One lysine sits in the middle of a greasy stretch of loop, with phenylalanine on one side and leucine, isoleucine and proline on the other. Any binder that lands here has to satisfy a positive charge and an oily surface at once. Keep that lysine in mind.

The target is the propeptide of Tk-subtilisin, from the archaeon Thermococcus kodakarensis. Its sequence reads: GEQNTIRVIVSVDKAKFNPHEVLGIGGHIVYQFKLIPAVVVDVPANAVGKLKKMPGVEKVEFDHQAVLP

The binder is a nanobody, a single antibody domain that reaches its target mainly through three loops, CDR1, CDR2 and CDR3. It starts as: QVQLVESGGGLVQAGGSLRLSCAASGSTSGILAMGWYRQAPGKERELVAAIFTGSGSTYYADSVKGRFTISRDNAKNTVYLQMNSLKPEDTAVYYCAADVFLETGLYWGQGTQVTVSS

The two are predicted to dock like this:
Amino acid sequence: GEQNTIRVIVSVDKAKFNPHEVLGIGGHIVYQFKLIPAVVVDVPANAVGKLKKMPGVEKVEFDHQAVLP
Amino acid sequence: QVQLVESGGGLVQAGGSLRLSCAASGSTSGILAMGWYRQAPGKERELVAAIFTGSGSTYYADSVKGRFTISRDNAKNTVYLQMNSLKPEDTAVYYCAADVFLETGLYWGQGTQVTVSS
């Protein structure tokens, strides 16, 4: 079966956050917000804990409106 | 294509209140966040407040924290900016903006003037 990938909005401190580190936990940046310092990220569900601990990550929240097709 | 229409601007005395509205129409299902920028004469446009359309999480510029509140009516695709304890420094054109999934830029409204007299 497919890995359990979830889509989340990640609010970041731009000075500390390195988008390339998302790849290191098996994730992928799908969209970068223009309005606020945040990104839409697909990650394996088992990597959410690592994502929350990543430098510069201030908040991780589930976004029902950015659901994968 | 998203269209944004602001309303609620006007003239108000310092210490007073105004409520701005921004109605989104068109292809609104992709809007992930909405917010307000303002531009005072001779200054760059600056972010005032923003709200995530899904979670309802909010962000504020330091200059307005505790005085302004952003909120959203999901049923109407409308965001509001409640502006209390207004100061002459809040005088600006206020622009609604929408951050749409996978679009390269923000959608903008035409702006609504807020003038705070001392």

Residues are numbered sequentially along each chain, not by an antibody scheme. Every structure, contact and outcome here is computed, and nothing has been tested at the bench.

Our lysine is the target's Lys34, between Phe33 and Leu35. Around it lie strand residues such as Ile9, Tyr31 and Val40, and a more polar edge with Lys59, Glu61, Asp63 and Gln65. In the starting model, the binder's Asp99, in CDR3, hydrogen-bonds to the target's Tyr31 and to the backbone of Lys34 and Leu35. The binder's Phe52, in CDR2, covers greasy target residues, and its Tyr59 hydrogen-bonds to the target's Ser11. Each trial changes the working design, meaning the best one so far.

The first trial puts valine in place of Leu32 in CDR1 and valine in place of Phe52 in CDR2. The pair is predicted to bind better, so both are carried forward. Leu32 touched the target's Tyr31, Phe33 and Gln65; Val32 swaps Gln65 for Pro69. Phe52 covered Ile9, Phe33, Ile36 and Ala38, while Val52 meets only Phe33 and Val67. The contacts don't clearly explain the gain, though both positions stay greasy against a greasy surface.

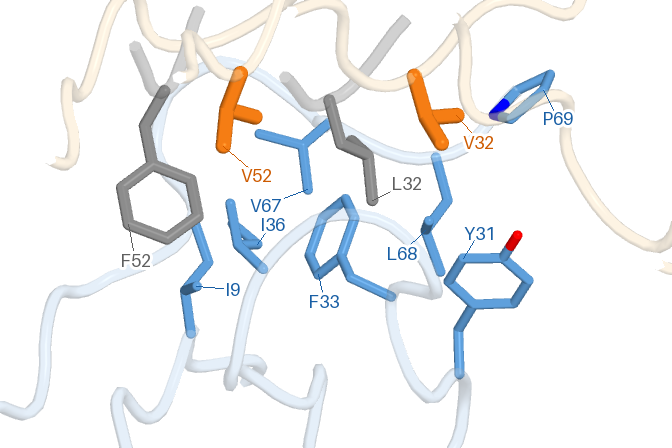
Valine in place of Leu32 and of Phe52, near the target's Tyr31, Phe33 and Val67, with old side chains gray, new ones orange and target residues blue. Throughout, dashed lines are the polar contacts of just the one model drawn; the description keeps to bonds found in a majority of the models.

The second trial stays in CDR2, with asparagine in place of Val52 and asparagine in place of Gly54. It is predicted to bind worse, and the working design stands. Val52 rested on the target's Phe33 and Val67; Asn52 touches Ile36 instead. Asn54 does gain a hydrogen bond to Asp63. A polar side chain at 52 probably suits this oily patch poorly, though the two replacements aren't separated.

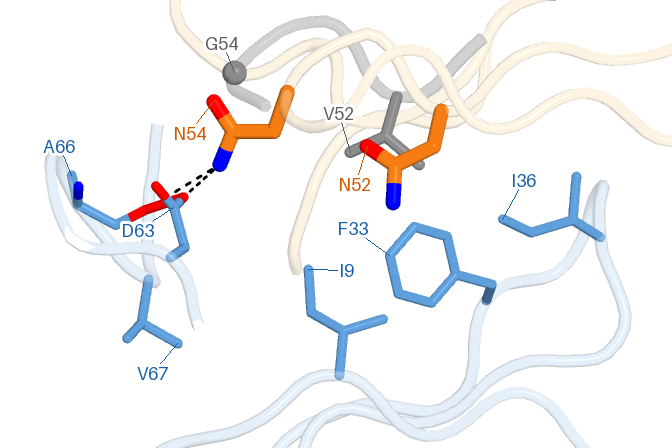
Asparagine in place of Val52 and Gly54, near the target's Phe33, Ile36, Asp63 and Val67.

Next come glycine in place of Ser55 in CDR2 and tyrosine in place of Gly105 in CDR3. The prediction is about the same binding, so neither is kept. Ser55 only grazes the target here, and so does Gly55. Residue 105 stays at the fringe of Lys34 even as a tyrosine. With so little contact at either position, a flat result is unsurprising.

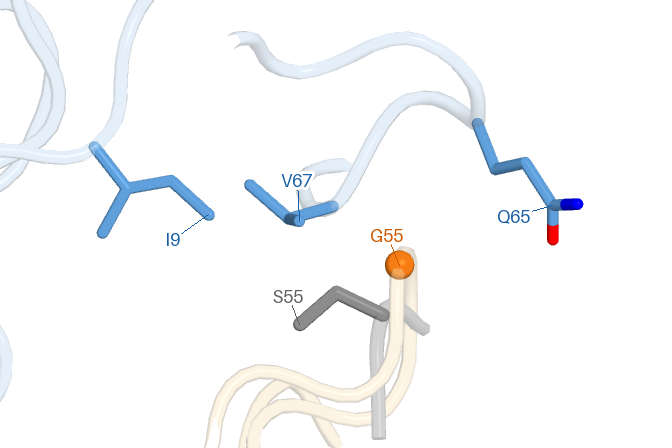
Glycine in place of Ser55, near the target's Ile9, Gln65 and Val67.

The fourth trial puts isoleucine in place of Val100 and glycine in place of Glu103, both in CDR3. Again the predicted binding is about the same, and the working design is unchanged. Both residues reach the target through their own backbones, Val100 to Tyr31 and Lys34, Glu103 to Lys34, and those hydrogen bonds remain. Backbone contacts can survive a change of side chain, which probably accounts for the result.

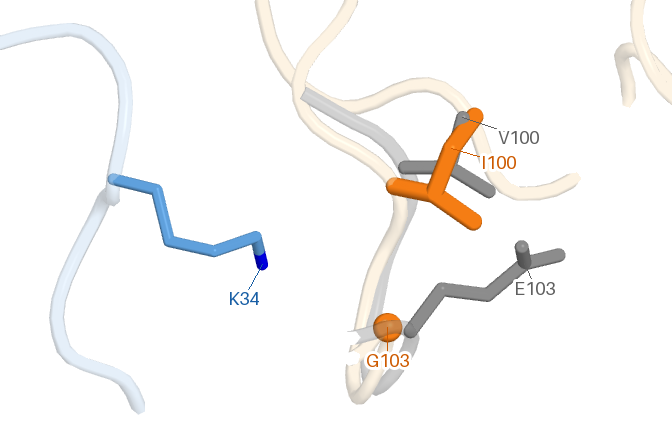
Isoleucine in place of Val100 and glycine in place of Glu103, near the target's Lys34.

Back to CDR2, with phenylalanine in place of Gly54 and leucine in place of Tyr59. This one is predicted to bind far worse, and it is set aside. Phe54 finds the target's Ile9 and Glu61, where glycine made little contact. Tyr59, however, had a hydrogen bond to Ser11 and lay against Ile36; Leu59 only grazes Pro37. Leucine has no polar group to replace that hydrogen bond, a likely part of the cost, but Phe54 may share the blame.

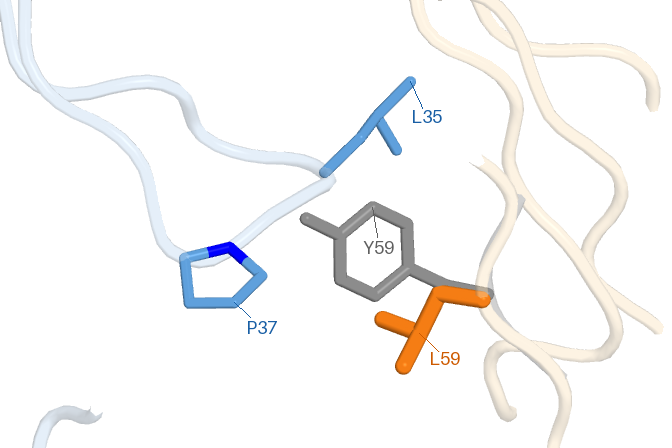
Leucine in place of Tyr59, near the target's Leu35 and Pro37, with the old binder laid onto the new pose.

The sixth trial brings aspartate in place of Gly54 and serine in place of Asp99. It is predicted to bind far worse and goes no further. In the working design, Asp99 forms a salt bridge with the target's Lys34, as well as hydrogen bonds to Tyr31 and to the backbone of Lys34 and Leu35. With the replacements, the prediction settles on no arrangement worth reading for contacts. Serine carries no charge to pair with the lysine, which plausibly hurts, though Asp54 changed too.

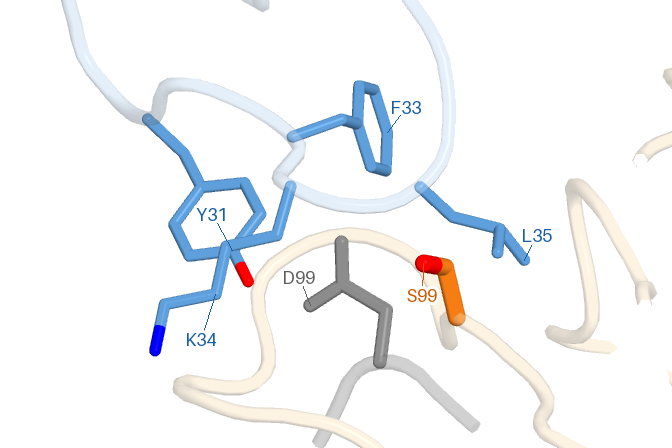
Serine in place of Asp99, near the target's Tyr31, Phe33, Lys34 and Leu35.

Three replacements arrive together now: leucine for Gly54, glycine for Asp99 and tyrosine for Leu102 in CDR3. The trio is predicted to bind far worse, and the working design holds. Gly54 had little contact to lose, but Asp99 had its salt bridge and hydrogen bonds, and Leu102 lay against the target's Tyr31. Again no trustworthy arrangement emerges. Glycine has no side chain with which to meet Lys34, a probable contributor among three.

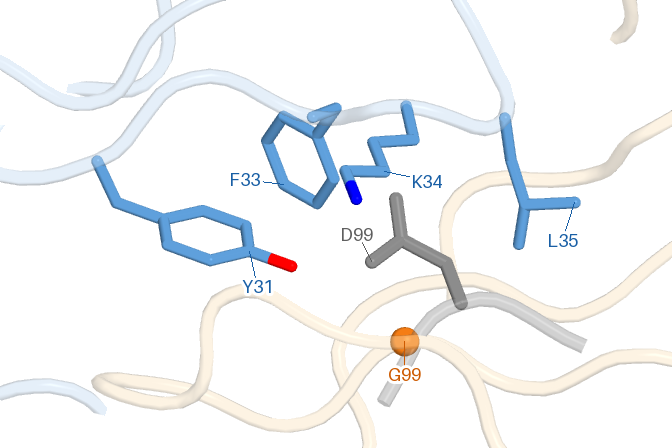
Glycine in place of Asp99, near the target's Tyr31, Phe33, Lys34 and Leu35.

The eighth trial also makes three replacements: tyrosine for Val32, leucine for Val52 and tryptophan for Ala97, at the base of CDR3. It is predicted to bind better, and all three enter the working design. Val32 touched Tyr31, Phe33 and Pro69; Tyr32 covers Phe33, Val40 and Gln65 and hydrogen-bonds to Asp63. Leu52 trades Val67 for Ile9 and keeps Phe33. Trp97 reaches Leu35 and Ile36, where alanine made only slight contact. The binder's placement shifts as well, and Ser55 and Ser57 regain hydrogen bonds to Glu61 and Lys59. Tyrosine's mix of ring and polar group probably suits this border between greasy and polar surface, but no single replacement can claim the gain.

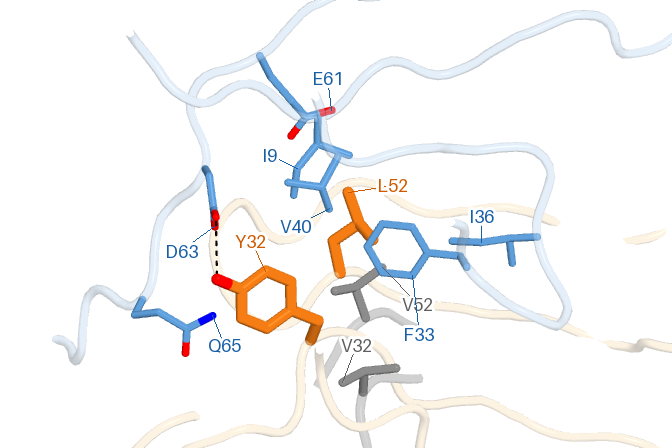
Tyrosine in place of Val32 and leucine in place of Val52, near the target's Ile9, Phe33, Val40, Asp63 and Gln65.

Trial nine tests asparagine in place of Gly54 together with alanine in place of Trp97. Predicted binding is about the same, so the working design keeps its glycine and tryptophan. Asn54 gains a lot on paper: contact with Ile9, a hydrogen bond to Glu61, and others to the backbone of Phe62 and His64. Ala97 gives up tryptophan's hold on Leu35 and Ile36. Perhaps the gains and losses offset each other; the pair alone can't say.

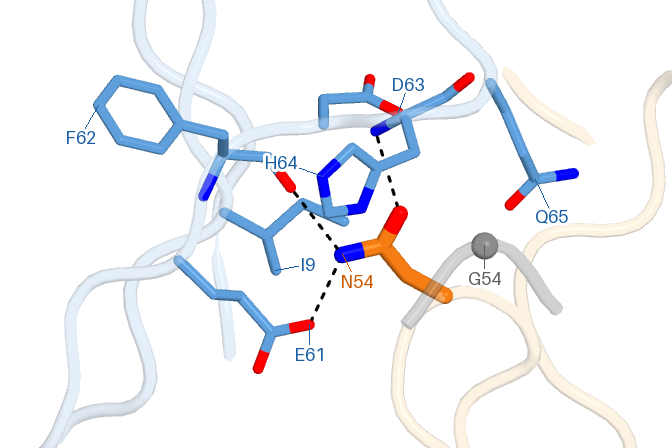
Asparagine in place of Gly54, near the target's Ile9, Glu61, Phe62 and His64.

Now isoleucine in place of Tyr59 and valine in place of Leu102. This is predicted to bind far worse and is dropped. Tyr59 held Ser11 by a hydrogen bond and covered Ile36 and Pro37; Ile59 keeps only Ile36. Val102 loses the contact Leu102 had with the target's Tyr31. Like leucine earlier, isoleucine can't replace tyrosine's hydrogen bond, which likely matters, although the change at 102 is a second suspect.

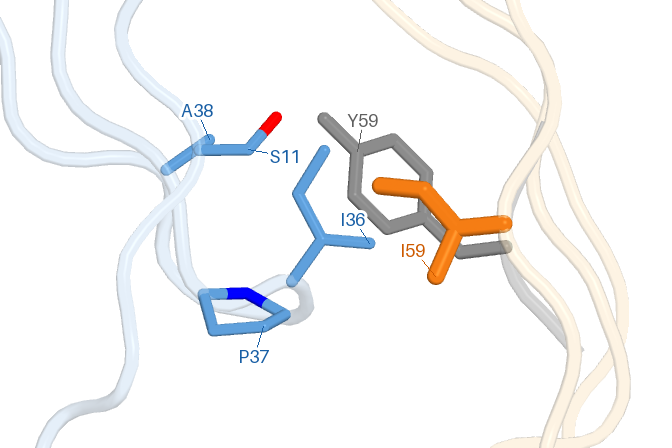
Isoleucine in place of Tyr59, near the target's Ser11, Ile36 and Pro37.

The eleventh trial puts lysine in place of Ala33 in CDR1 and leucine in place of Gly54. It too is predicted to bind far worse, and the working design remains. Ala33 is a small residue resting against the target's Phe33, and Gly54 barely meets His64. The altered binder yields no dependable arrangement, so there are no new contacts to compare. A long, charged side chain is a poor match for a greasy neighbour, one plausible reason.

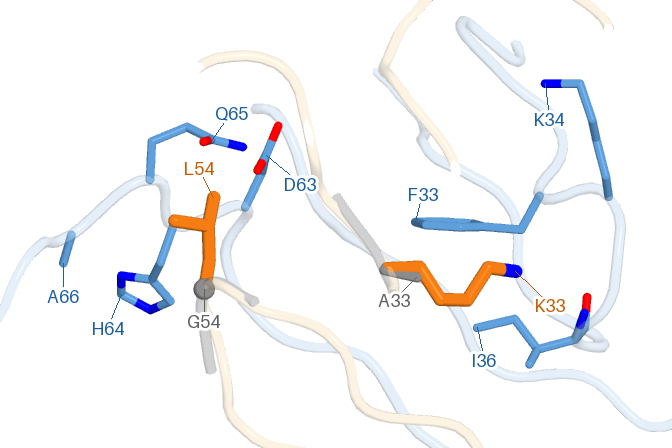
Lysine in place of Ala33 and leucine in place of Gly54, near the target's Phe33, Ile36 and His64, with the variant laid onto the earlier design's pose.

Tryptophan replaces Tyr32, isoleucine replaces Phe101 and asparagine replaces Leu102 in the next trial. The outcome is predicted to be far worse binding, and nothing is kept. Trp32 still covers Phe33, Val40 and Gln65 and adds Tyr31, but it loses Asp63 and the hydrogen bond there. Phe101 spanned Val30, Tyr31 and Val40; Ile101 touches only Tyr31. Asn102 has just a faint contact with Tyr31. The smaller side chain at 101 probably covers less greasy surface, but three changes are tangled here.

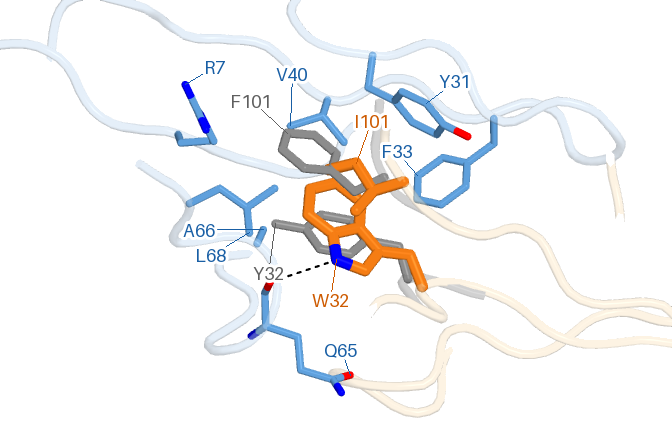
Tryptophan in place of Tyr32 and isoleucine in place of Phe101, near the target's Tyr31, Phe33, Val40 and Gln65.

Trial thirteen returns to CDR3, with asparagine in place of Asp99, isoleucine in place of Val100 and tyrosine in place of Glu103. It is predicted to bind far worse and is not carried forward. Asn99 resembles aspartate in size but has no negative charge, and it retains only a light touch on Tyr31. The salt bridge to Lys34 goes, as do the backbone hydrogen bonds from residues 100 and 103. Lost charge pairing is a reasonable suspect, with two other changes beside it.

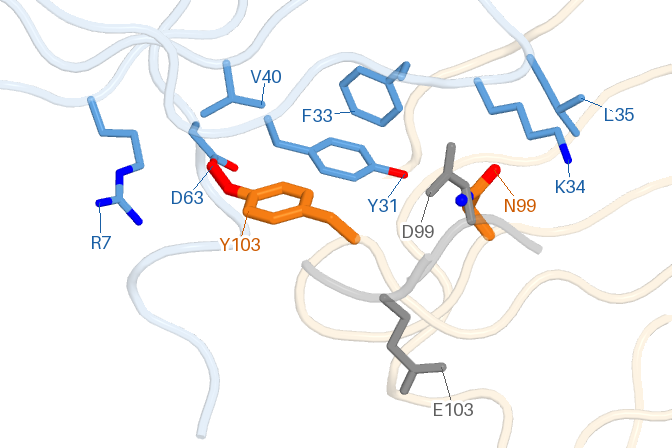
Asparagine in place of Asp99 and tyrosine in place of Glu103, near the target's Tyr31, Phe33 and Lys34.

Then lysine in place of Ser57 in CDR2, leucine in place of Tyr59 and leucine in place of Phe101. The combination is predicted to bind far worse, and the working design stays put. Ser57 hydrogen-bonded to the target's Lys59 and Glu61, Tyr59 to Ser11, and Phe101 covered Val30, Tyr31 and Val40. No reliable arrangement replaces these. Putting a positive lysine near the target's own Lys59 may add repulsion, but the other two losses could matter as much.

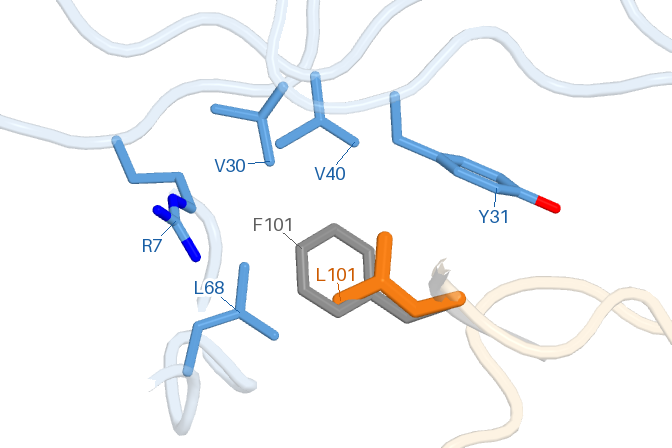
Leucine in place of Phe101, near the target's Val30, Tyr31 and Val40.

The fifteenth trial sets phenylalanine in place of Ala33, threonine in place of Leu102 and asparagine in place of Leu106 in CDR3. It is predicted to bind far worse, so the working design is untouched. Phe33 in the binder gains Ile36 while keeping the target's Phe33. Thr102 replaces side-chain contact with a backbone hydrogen bond to Tyr31, and Asn106 keeps Leu35 but drops Lys34. Elsewhere, Asp99 loses its salt bridge and Leu52 its hold on Phe33. The added bulk at 33 may disturb its neighbours, though that is only one reading.

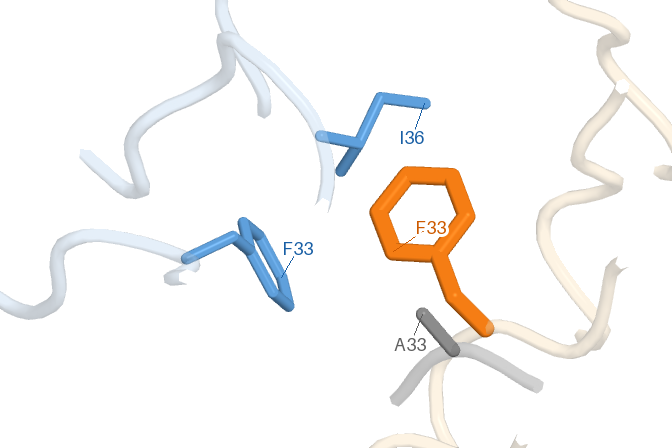
Phenylalanine in place of the binder's Ala33, near the target's Phe33 and Ile36.

Trial sixteen makes two CDR2 replacements, isoleucine for Thr53 and threonine for Ser57. The pair is predicted to bind better, and both join the working design. Thr53 had no lasting contact, and Ile53 only brushes Gln65. Thr57 keeps serine's hydrogen bonds to Lys59 and Glu61. The contacts hardly change, so they don't explain the improvement.

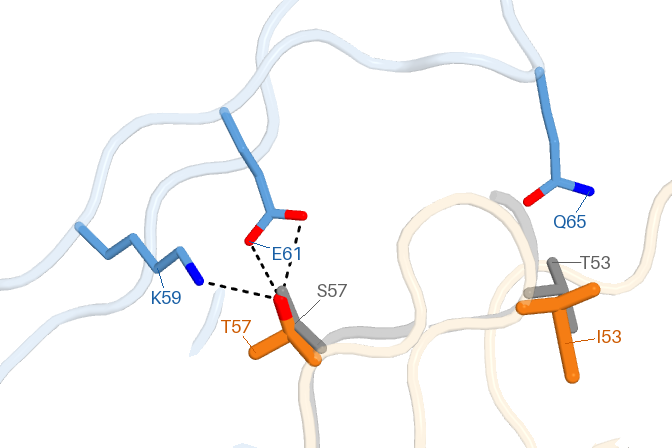
Threonine in place of Ser57 and isoleucine in place of Thr53, near the target's Lys59, Glu61 and Gln65.

Proline now replaces Tyr32, and histidine replaces Glu103. Predicted binding is far worse, and both are discarded. Pro32 keeps Phe33 but loses Val40, Gln65 and Asp63, including the hydrogen bond to Asp63. His103 loses the backbone hydrogen bonds to Tyr31 and Lys34. Proline has neither tyrosine's aromatic ring nor its polar group, a likely part of the damage.

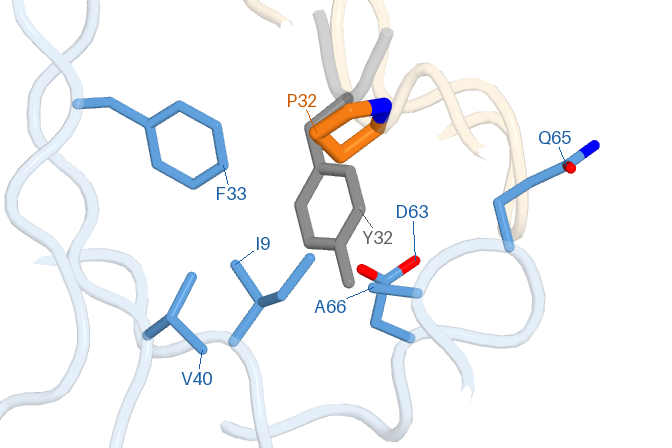
Proline in place of Tyr32, near the target's Phe33, Val40, Asp63 and Gln65.

In trial eighteen, phenylalanine replaces Asp99 and lysine replaces Leu102. The result is predicted to bind far worse, and the working design survives. Phe99 covers Tyr31, Phe33 and Val40, yet the salt bridge and hydrogen bonds of Asp99 are gone. Lys102 trades contact with Tyr31 for a faint one with Asp63, and the binder's placement shifts. Greasy contact probably doesn't repay the lost charge pairing, though Lys102 clouds the verdict.

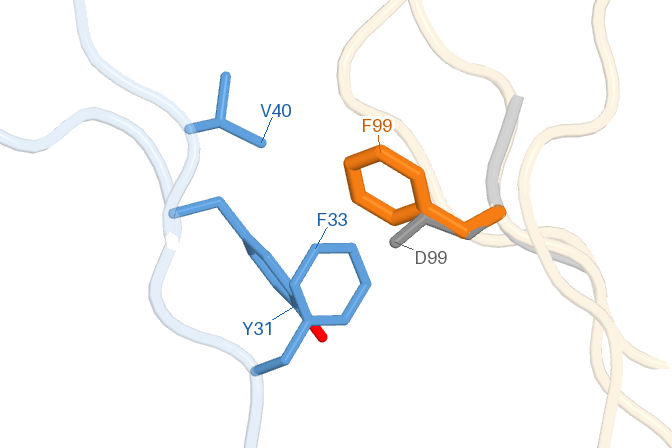
Phenylalanine in place of Asp99, near the target's Tyr31, Phe33 and Val40, with the old binder laid onto the new pose.

Phenylalanine in place of Asp99 appears again, this time with tyrosine in place of Leu106. It is predicted to bind worse, and neither replacement is kept. Phe99 covers Tyr31 and Phe33 but again cannot pair with Lys34. Tyr106 holds Lys34 and Leu35 and adds a hydrogen bond to the backbone of Lys34. That extra bond evidently isn't enough to lift the pair, and the missing charge is again the likeliest reason.

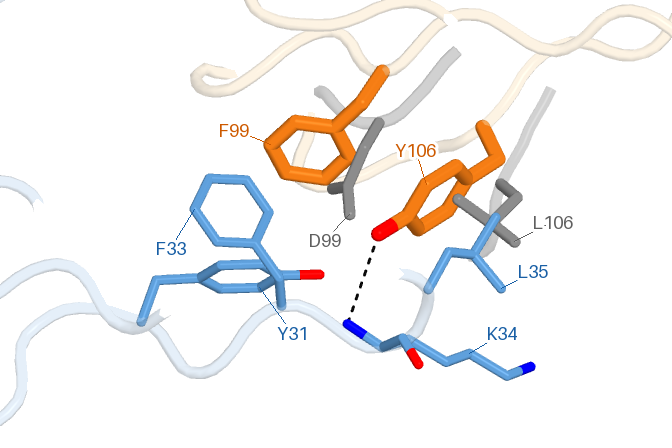
Phenylalanine in place of Asp99 and tyrosine in place of Leu106, near the target's Tyr31, Phe33, Lys34 and Leu35.

That was the last trial, so the best design overall is the one from trial sixteen. It carries Tyr32, Leu52, Ile53, Thr57 and Trp97, and is predicted to bind far better than the starting design: QVQLVESGGGLVQAGGSLRLSCAASGSTSGIYAMGWYRQAPGKERELVAAILIGSGTTYYADSVKGRFTISRDNAKNTVYLQMNSLKPEDTAVYYCWADVFLETGLYWGQGTQVTVSS

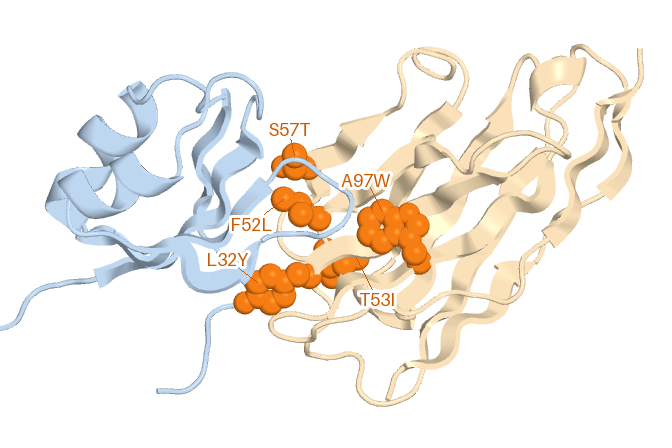
The whole final complex, with the target pale blue, the binder pale orange and the side chains that differ from the start shown as orange spheres.

So what does this target want from a binder? The predictions favor a negative charge facing Lys34. Asp99 supplies it, and serine, glycine, asparagine and phenylalanine there all come out behind, though always with company. They favor tyrosine at 59, reaching Ser11 while covering Ile36 and Pro37; leucine and isoleucine both appear in far weaker designs. At 32, tyrosine fits the border between Phe33 and Asp63, and trials with tryptophan or proline there fare far worse.

Position 52 wants a greasy side chain: valine and then leucine sit in improved designs, asparagine in a worse one. Phe101 looks worth keeping for its broad cover of Val30, Tyr31 and Val40, and Leu102 for its contact with Tyr31, although neither was tested alone. At 57, a small hydroxyl side chain serves Lys59 and Glu61. Trp97 arrives with a gain, but its own share is unproven, since alanine returns without clear loss when Asn54 comes too.

As for what to avoid, keep 33 small, and be wary of large greasy side chains at 54, where phenylalanine and leucine appear only in far worse combinations. Don't trade away the charge at 99 for more oily contact. Most of these lessons come from replacements made together, so treat them as good first guesses, to be tested one at a time.